Biochemist: The target is histone acetyltransferase HPA2 from Hyalangium: MECAVELVDLALTPNNKDYTVLVADRDGTLVGYACFGPTPMTEGTYDLYWIASDPTVRGQGVGASLISGMEADMRRRGARVIRIETSATEAYGPTRGFYASMKYTEEARFRDFYKVGDDLIILAKRL

The starting nanobody, numbered sequentially, is: QVQLVESGGGLVQAGGSLRLSCAASGNFSSILLAGWYRQTPGSQRELVATILATNGNFAGNTNYVDSVKGRFTISGDNAKNTVYLQMSSLKPEDTAVYYCNLYVRLKDTGRPQGYWGQGTQVTVSS

Computed backbone of the complex, before any changes:
Amino acid sequence: MECAVELVDLALTPNNKDYTVLVADRDGTLVGYACFGPTPMTEGTYDLYWIASDPTVRGQGVGASLISGMEADMRRRGARVIRIETSATEAYGPTRGFYASMKYTEEARFRDFYKVGDDLIILAKRL
Amino acid sequence: QVQLVESGGGLVQAGGSLRLSCAASGNFSSILLAGWYRQTPGSQRELVATILATNGNFAGNTNYVDSVKGRFTISGDNAKNTVYLQMSSLKPEDTAVYYCNLYVRLKDTGRPQGYWGQGTQVTVSS
């Protein structure tokens, strides 16, 4: 059974154009967060900058809940495209699998971007 | 209710170091998540680094933007209710107002809530 989480938005800003931090709270325990925001110099493109969860609760659907909450927020703001940058290396394979399960697909790849054999992959989802 | 006081900014030569501090006080039991942001005039605020507390500890659940990886380190000290940003190998493009953002658990409600500091200026001269 997936643990119930509450998603809480840290949307306060001094200048009106802040990154959004969405936190996942389970019965008073912070179990993860996502940081995202509009992509500079674009109209309707948004980036997921970071997503993380407490490893003590892995496999409990926290990541999926955070991504779904982020997507709902982005839809309310009129987002057209969500971008995620990741690495093609084996170390990031489980992460890419997670995003594929959330219906993100490879939009672009810069071969050897980080170093020989280590490509930058841009994943995207169109809303 | 909860107040954040930032310190440690200032003027520094390129290649130098600064340590920013963000001390929290008020009616809360613990810091849950901390972030440092920076902003230059005319630009969007940029998230620089985050740290997530696990079991009340700031034990290495950190994330950084690429432009500061290897140069900046975010850390926290639960006993002092303080979060830090150690900045090394500073470059002129690191010049900005730096803001801390802390997500804390309020004692009176038990609910998480986020707070912002006032900002501290960092200026890196060539």

Structural biologist: All structures and binding effects here are computed, not measured, and may be mistaken.

Biochemist: What does R105N, in the nanobody's CDR3, do?

Structural biologist: Predicted binding is weaker. The change removes a positive charge, but neither version docks reliably, so no contact accounts for the difference. The starting design remains the current lead.

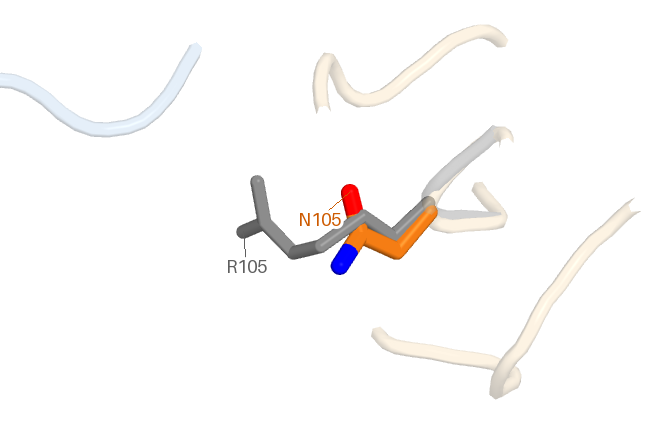
The R105N site has no target residue close enough to draw; close-ups show old side chains in gray, new ones in orange and target residues in blue. These views use one predicted model apiece and draw its polar contacts as dashes; the description keeps to bonds found in a majority of the models.

Biochemist: How about L33V in CDR1 with Y103F in CDR3?

Structural biologist: The pair is inferior by the score. One change shortens a hydrophobic side chain and the other removes a hydroxyl, but the placement stays uncertain and neither can be singled out.

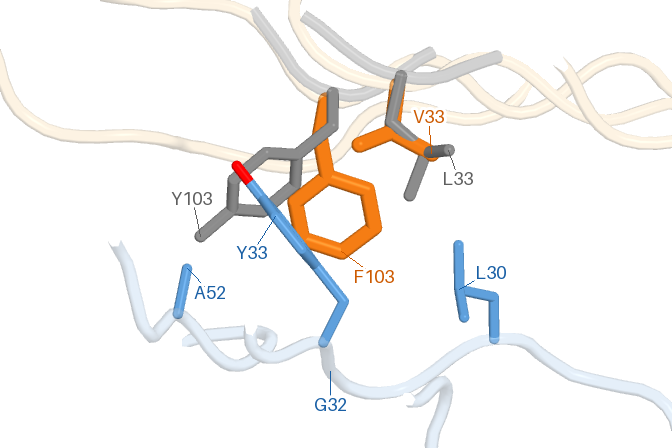
L33V and Y103F are shown with target L30, G32, Y33 and A52.

Biochemist: And T50V, in CDR2?

Structural biologist: Computed binding goes down. Valine keeps threonine's branched shape while swapping its hydroxyl for a methyl. With no dependable pose, I can't say why that matters.

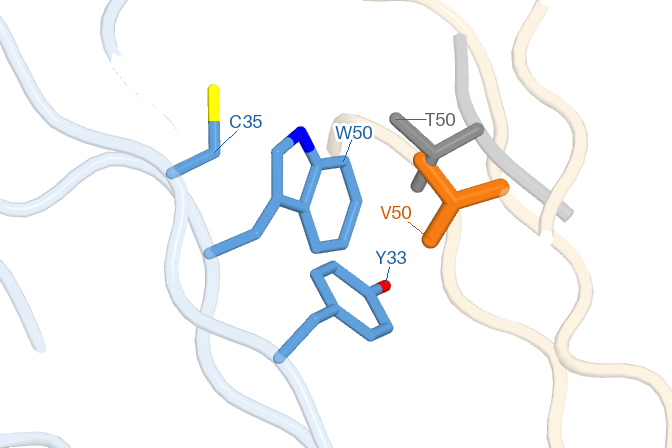
T50V is shown with target Y33, C35 and W50.

Biochemist: What if T50E comes with Y103H?

Structural biologist: That variant is less likely to bind, by the model. It gains an acid and a smaller, more polar ring, and still finds no clear position on the target.

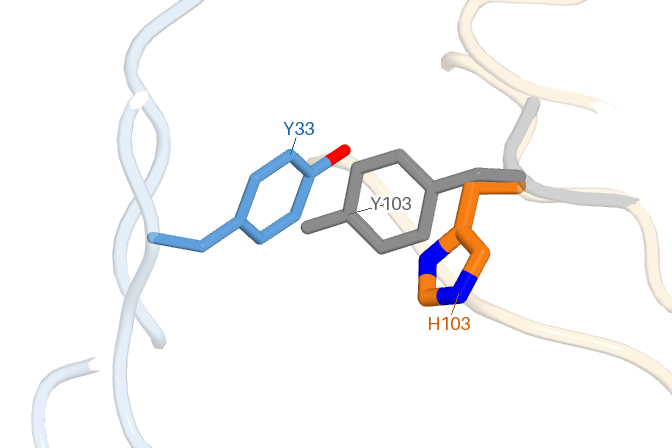
Y103H is shown with target Y33.

Biochemist: The next round combines L33W with R111E, in CDR3.

Structural biologist: Together they are predicted to be damaging. A bulky indole arrives alongside a charge reversal, and the docking is too doubtful to separate their effects.

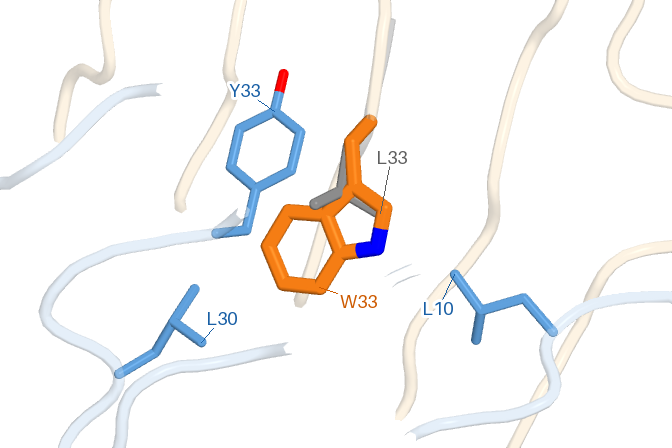
L33W is shown with target L10, L30 and Y33.

Biochemist: What about L33N alone?

Structural biologist: Predicted binding weakens. An amide replaces a hydrophobic side chain of similar size, though again there are no trustworthy contacts to interpret.

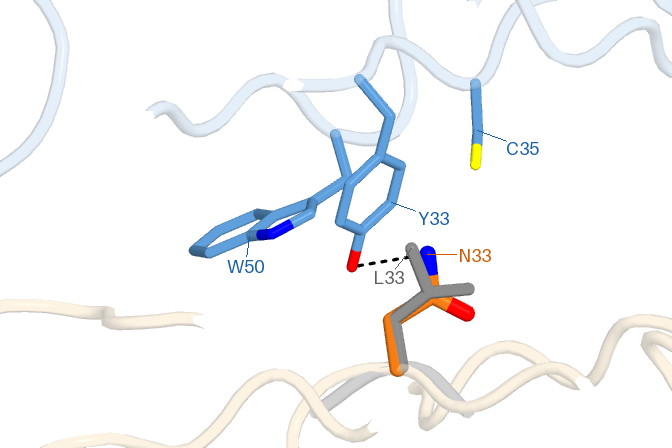
L33N is shown with target Y33, C35 and W50.

Biochemist: And L33Y with L52V, in CDR2?

Structural biologist: By the score, this is inferior to the current lead, which is still the starting design. One side chain grows, the other shrinks, and the binding mode remains unresolved.

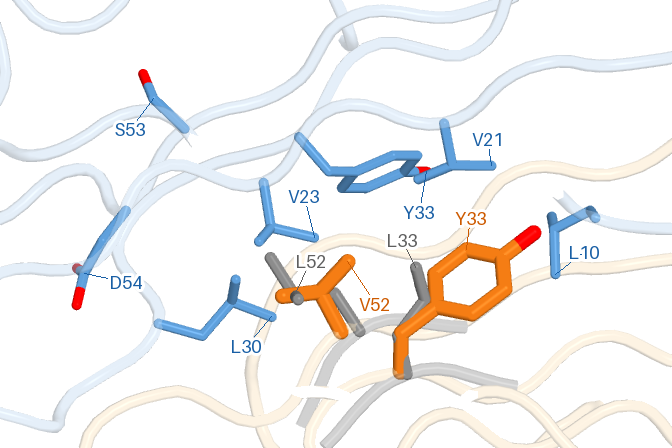
L33Y and L52V are shown with target L10, V21, V23, L30, Y33, S53 and D54.

Biochemist: What comes of N55Y in CDR2 plus P112R in CDR3?

Structural biologist: Predicted binding is stronger, and a credible pose emerges. The binder's Y55 rests against target T29. Its R112 forms salt bridges with target E6 and D25 and lies against D25 and L30. Arginine plausibly suits this spot because its charged tip meets the acids while its stem covers the leucine, which proline could not do. The changes come together, so they share the credit, and both enter the current lead.

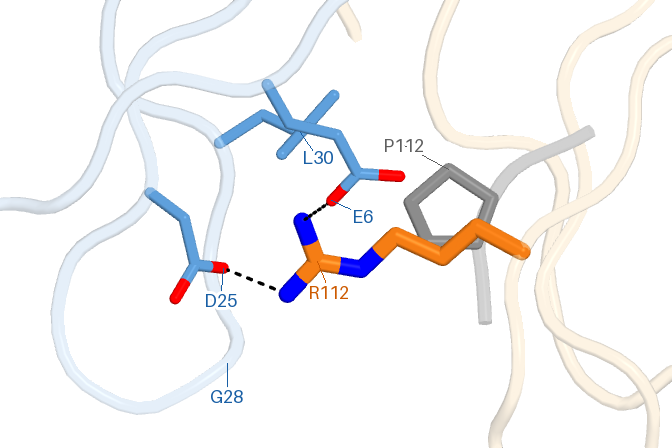
P112R is shown with target E6, D25, G28 and L30.

Biochemist: On that background, what does R105G do?

Structural biologist: Computed binding falls, so the change is dropped. The binder's R105 donates a hydrogen bond to the backbone of target G28; with glycine, the whole pose becomes uncertain. Losing that bond may contribute, as may extra flexibility in CDR3.

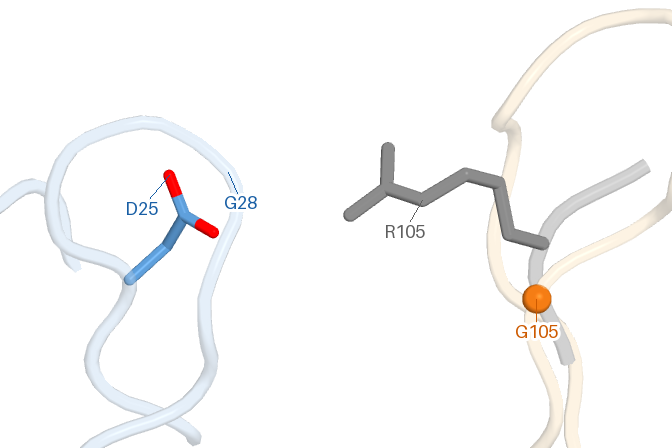
R105G is shown with target D25 and G28.

Biochemist: How do L32Y in CDR1 and A53L in CDR2 fare?

Structural biologist: The pair is predicted to be severely damaging. In the current lead, binder L32 sits against target L30, and binder A53 just grazes it. Enlarging both leaves no reliable pose. Crowding around L30 is a reasonable guess, although either change could be responsible.

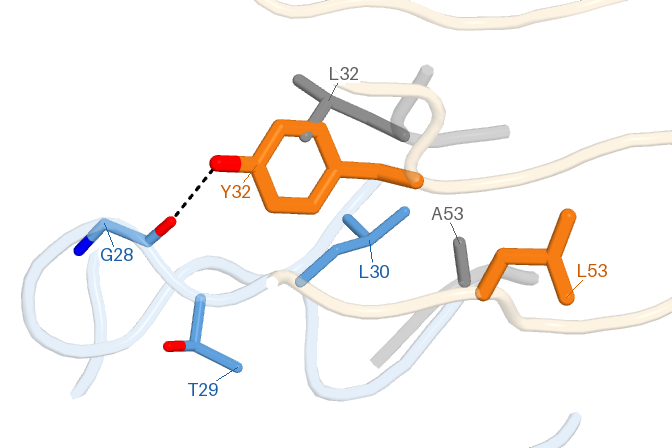
L32Y and A53L are shown with target G28, T29 and L30.

Biochemist: What happens with T50I?

Structural biologist: Computed binding goes up sharply, and this becomes the current lead. The binder's threonine touches target Y33 and W50 and hydrogen-bonds to both. Isoleucine gives up those bonds, but stays against the rings and also reaches target V21. Hydrogen bonds from binder L47's backbone to target Y19, and from binder T54 to target D54, disappear too. Filling this hydrophobic patch apparently outweighs those losses. The earlier valine is also nonpolar, but it is shorter and sits in a design without a settled pose, so reach or background may matter.

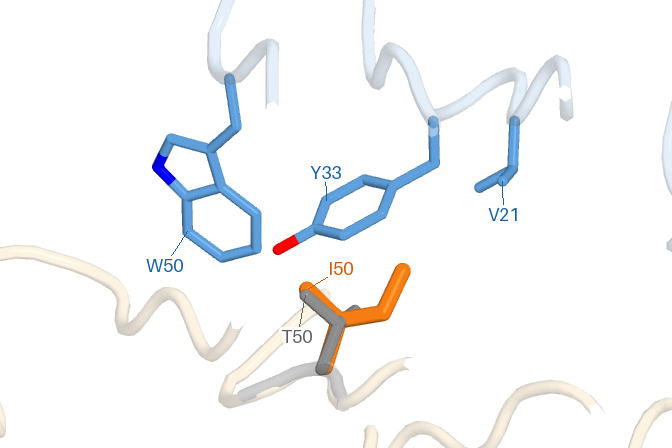
T50I is shown with target V21, Y33 and W50.

Biochemist: And I50G, at the same position?

Structural biologist: The model makes it less likely to bind. Glycine loses target V21 and only skims Y33 and W50. Binder L52 also leaves target V31, and binder N61 loses its backbone hydrogen bond to target Y33. Elsewhere, binder Y37 meets target Y19, binder Y103 meets target V23, and the L47 backbone bond returns. These gains seem unable to make up for the emptied patch, and isoleucine stays.

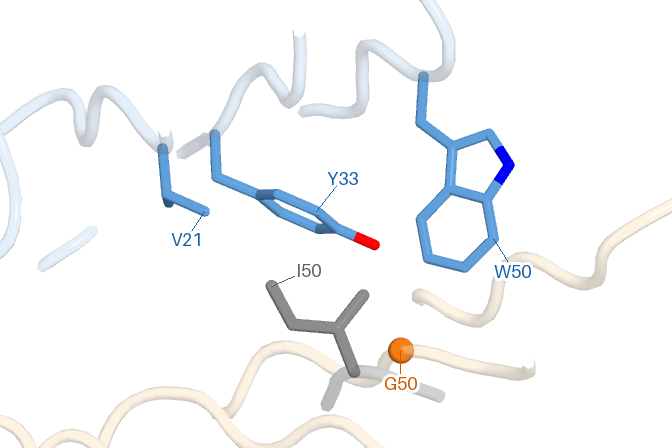
I50G is shown with target V21, Y33 and W50.

Biochemist: What about N101S with R105N, both in CDR3?

Structural biologist: This pair is predicted to be advantageous and joins the current lead. Binder N101 brushes target V8 and L10, whereas serine brushes only L10. N105 gives up the bond to target G28 and has no lasting contact, and binder R112 no longer lies against target D25, though the salt bridge remains. Meanwhile, binder G114 gains a backbone-to-backbone hydrogen bond with target D9, so the loop may be settling differently.

Neither change is isolated on this background. Still, R105N alone is unfavorable in the starting design, which suggests that context matters. The bond from R105 to G28 also looks dispensable, so its loss is unlikely to explain the glycine result by itself.

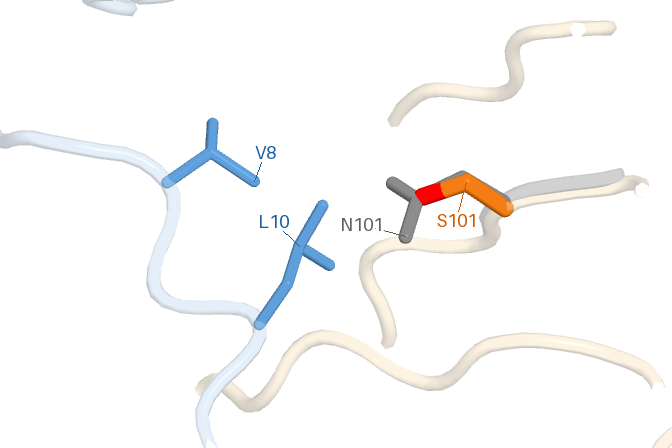
N101S is shown with target V8 and L10.

Biochemist: What is the effect of L32I?

Structural biologist: Predicted binding is weaker, so leucine stays. Both side chains touch target L30, and the contacts don't explain the difference. Isoleucine branches closer to the backbone, which might alter the fit or the shape of CDR1.

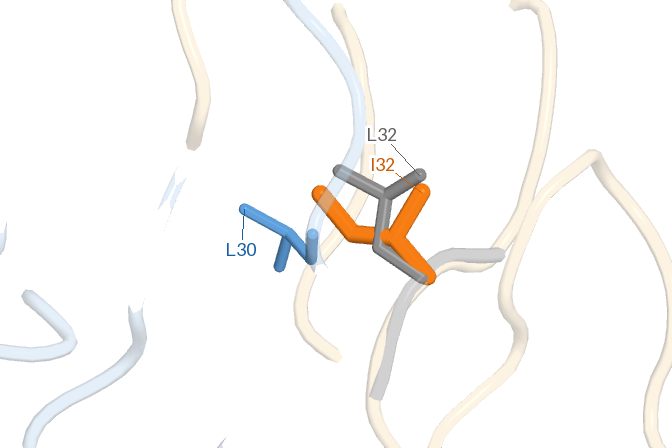
L32I is shown with target L30.

Biochemist: And Y103I together with R112L?

Structural biologist: That variant is far inferior by the score. In the current lead, binder Y103 hydrogen-bonds to target E6 and nestles against V8 and L30. Binder R112 pairs with target E6 and D25, hydrogen-bonds to the G28 backbone and touches L30. After the changes, the model cannot place the nanobody with confidence. Neither aliphatic side chain can satisfy those acids, which probably explains the drop, though their shares are unknown.

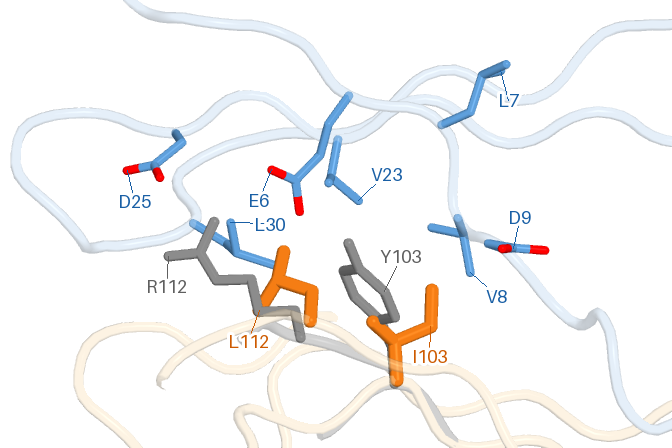
Y103I and R112L are shown with target E6, L7, V8, D9, V23, D25 and L30.

Biochemist: Which design comes out best overall?

Structural biologist: The one carrying T50I, N55Y, N101S, R105N and P112R. Its predicted binding is much stronger than the starting design's, and its modelled interface is confident: QVQLVESGGGLVQAGGSLRLSCAASGNFSSILLAGWYRQTPGSQRELVAIILATYGNFAGNTNYVDSVKGRFTISGDNAKNTVYLQMSSLKPEDTAVYYCSLYVNLKDTGRRQGYWGQGTQVTVSS

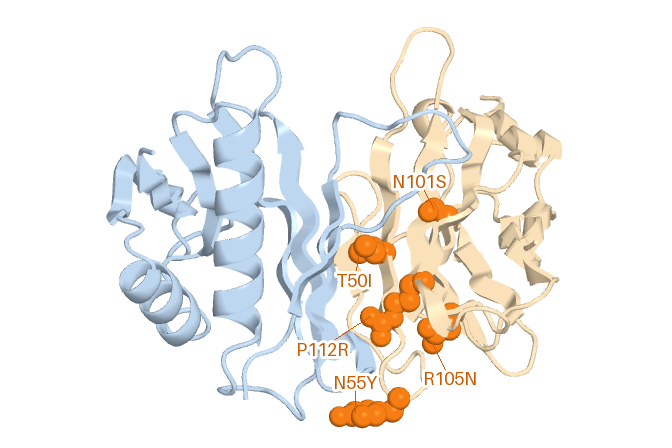
The final complex shows the target in pale blue, the binder in pale orange and side chains that differ from the start as orange spheres.

Biochemist: So what does this target want from a binder?

Structural biologist: The predictions favor a nonpolar side chain at binder position 50 long enough to span target V21, Y33 and W50. Isoleucine there is the clearest gain from a single change. They also favor polar partners for the target's acids: R112 for E6 and D25, and Y103 for E6. Both also touch target L30, as do the binder's leucines at 32 and 52, with L52 continuing along the strand to Y33.

Around that core, binder Y55 covers target T29, T54 bonds to the target L30 backbone, and G114 pairs with the target D9 backbone. The framework contributes too, although no round varies these residues: binder Q44 meets target D18, L47 meets Y19 and W50, N61 and N63 hydrogen-bond to Y33, and W116 lies against L10 and T13. Binder S101 and N105 are favored as a pair, with little direct contact.

The predictions argue against glycine at binder 50 or 105, isoleucine at 32, enlarging 32 and 53 together, and making both 103 and 112 aliphatic.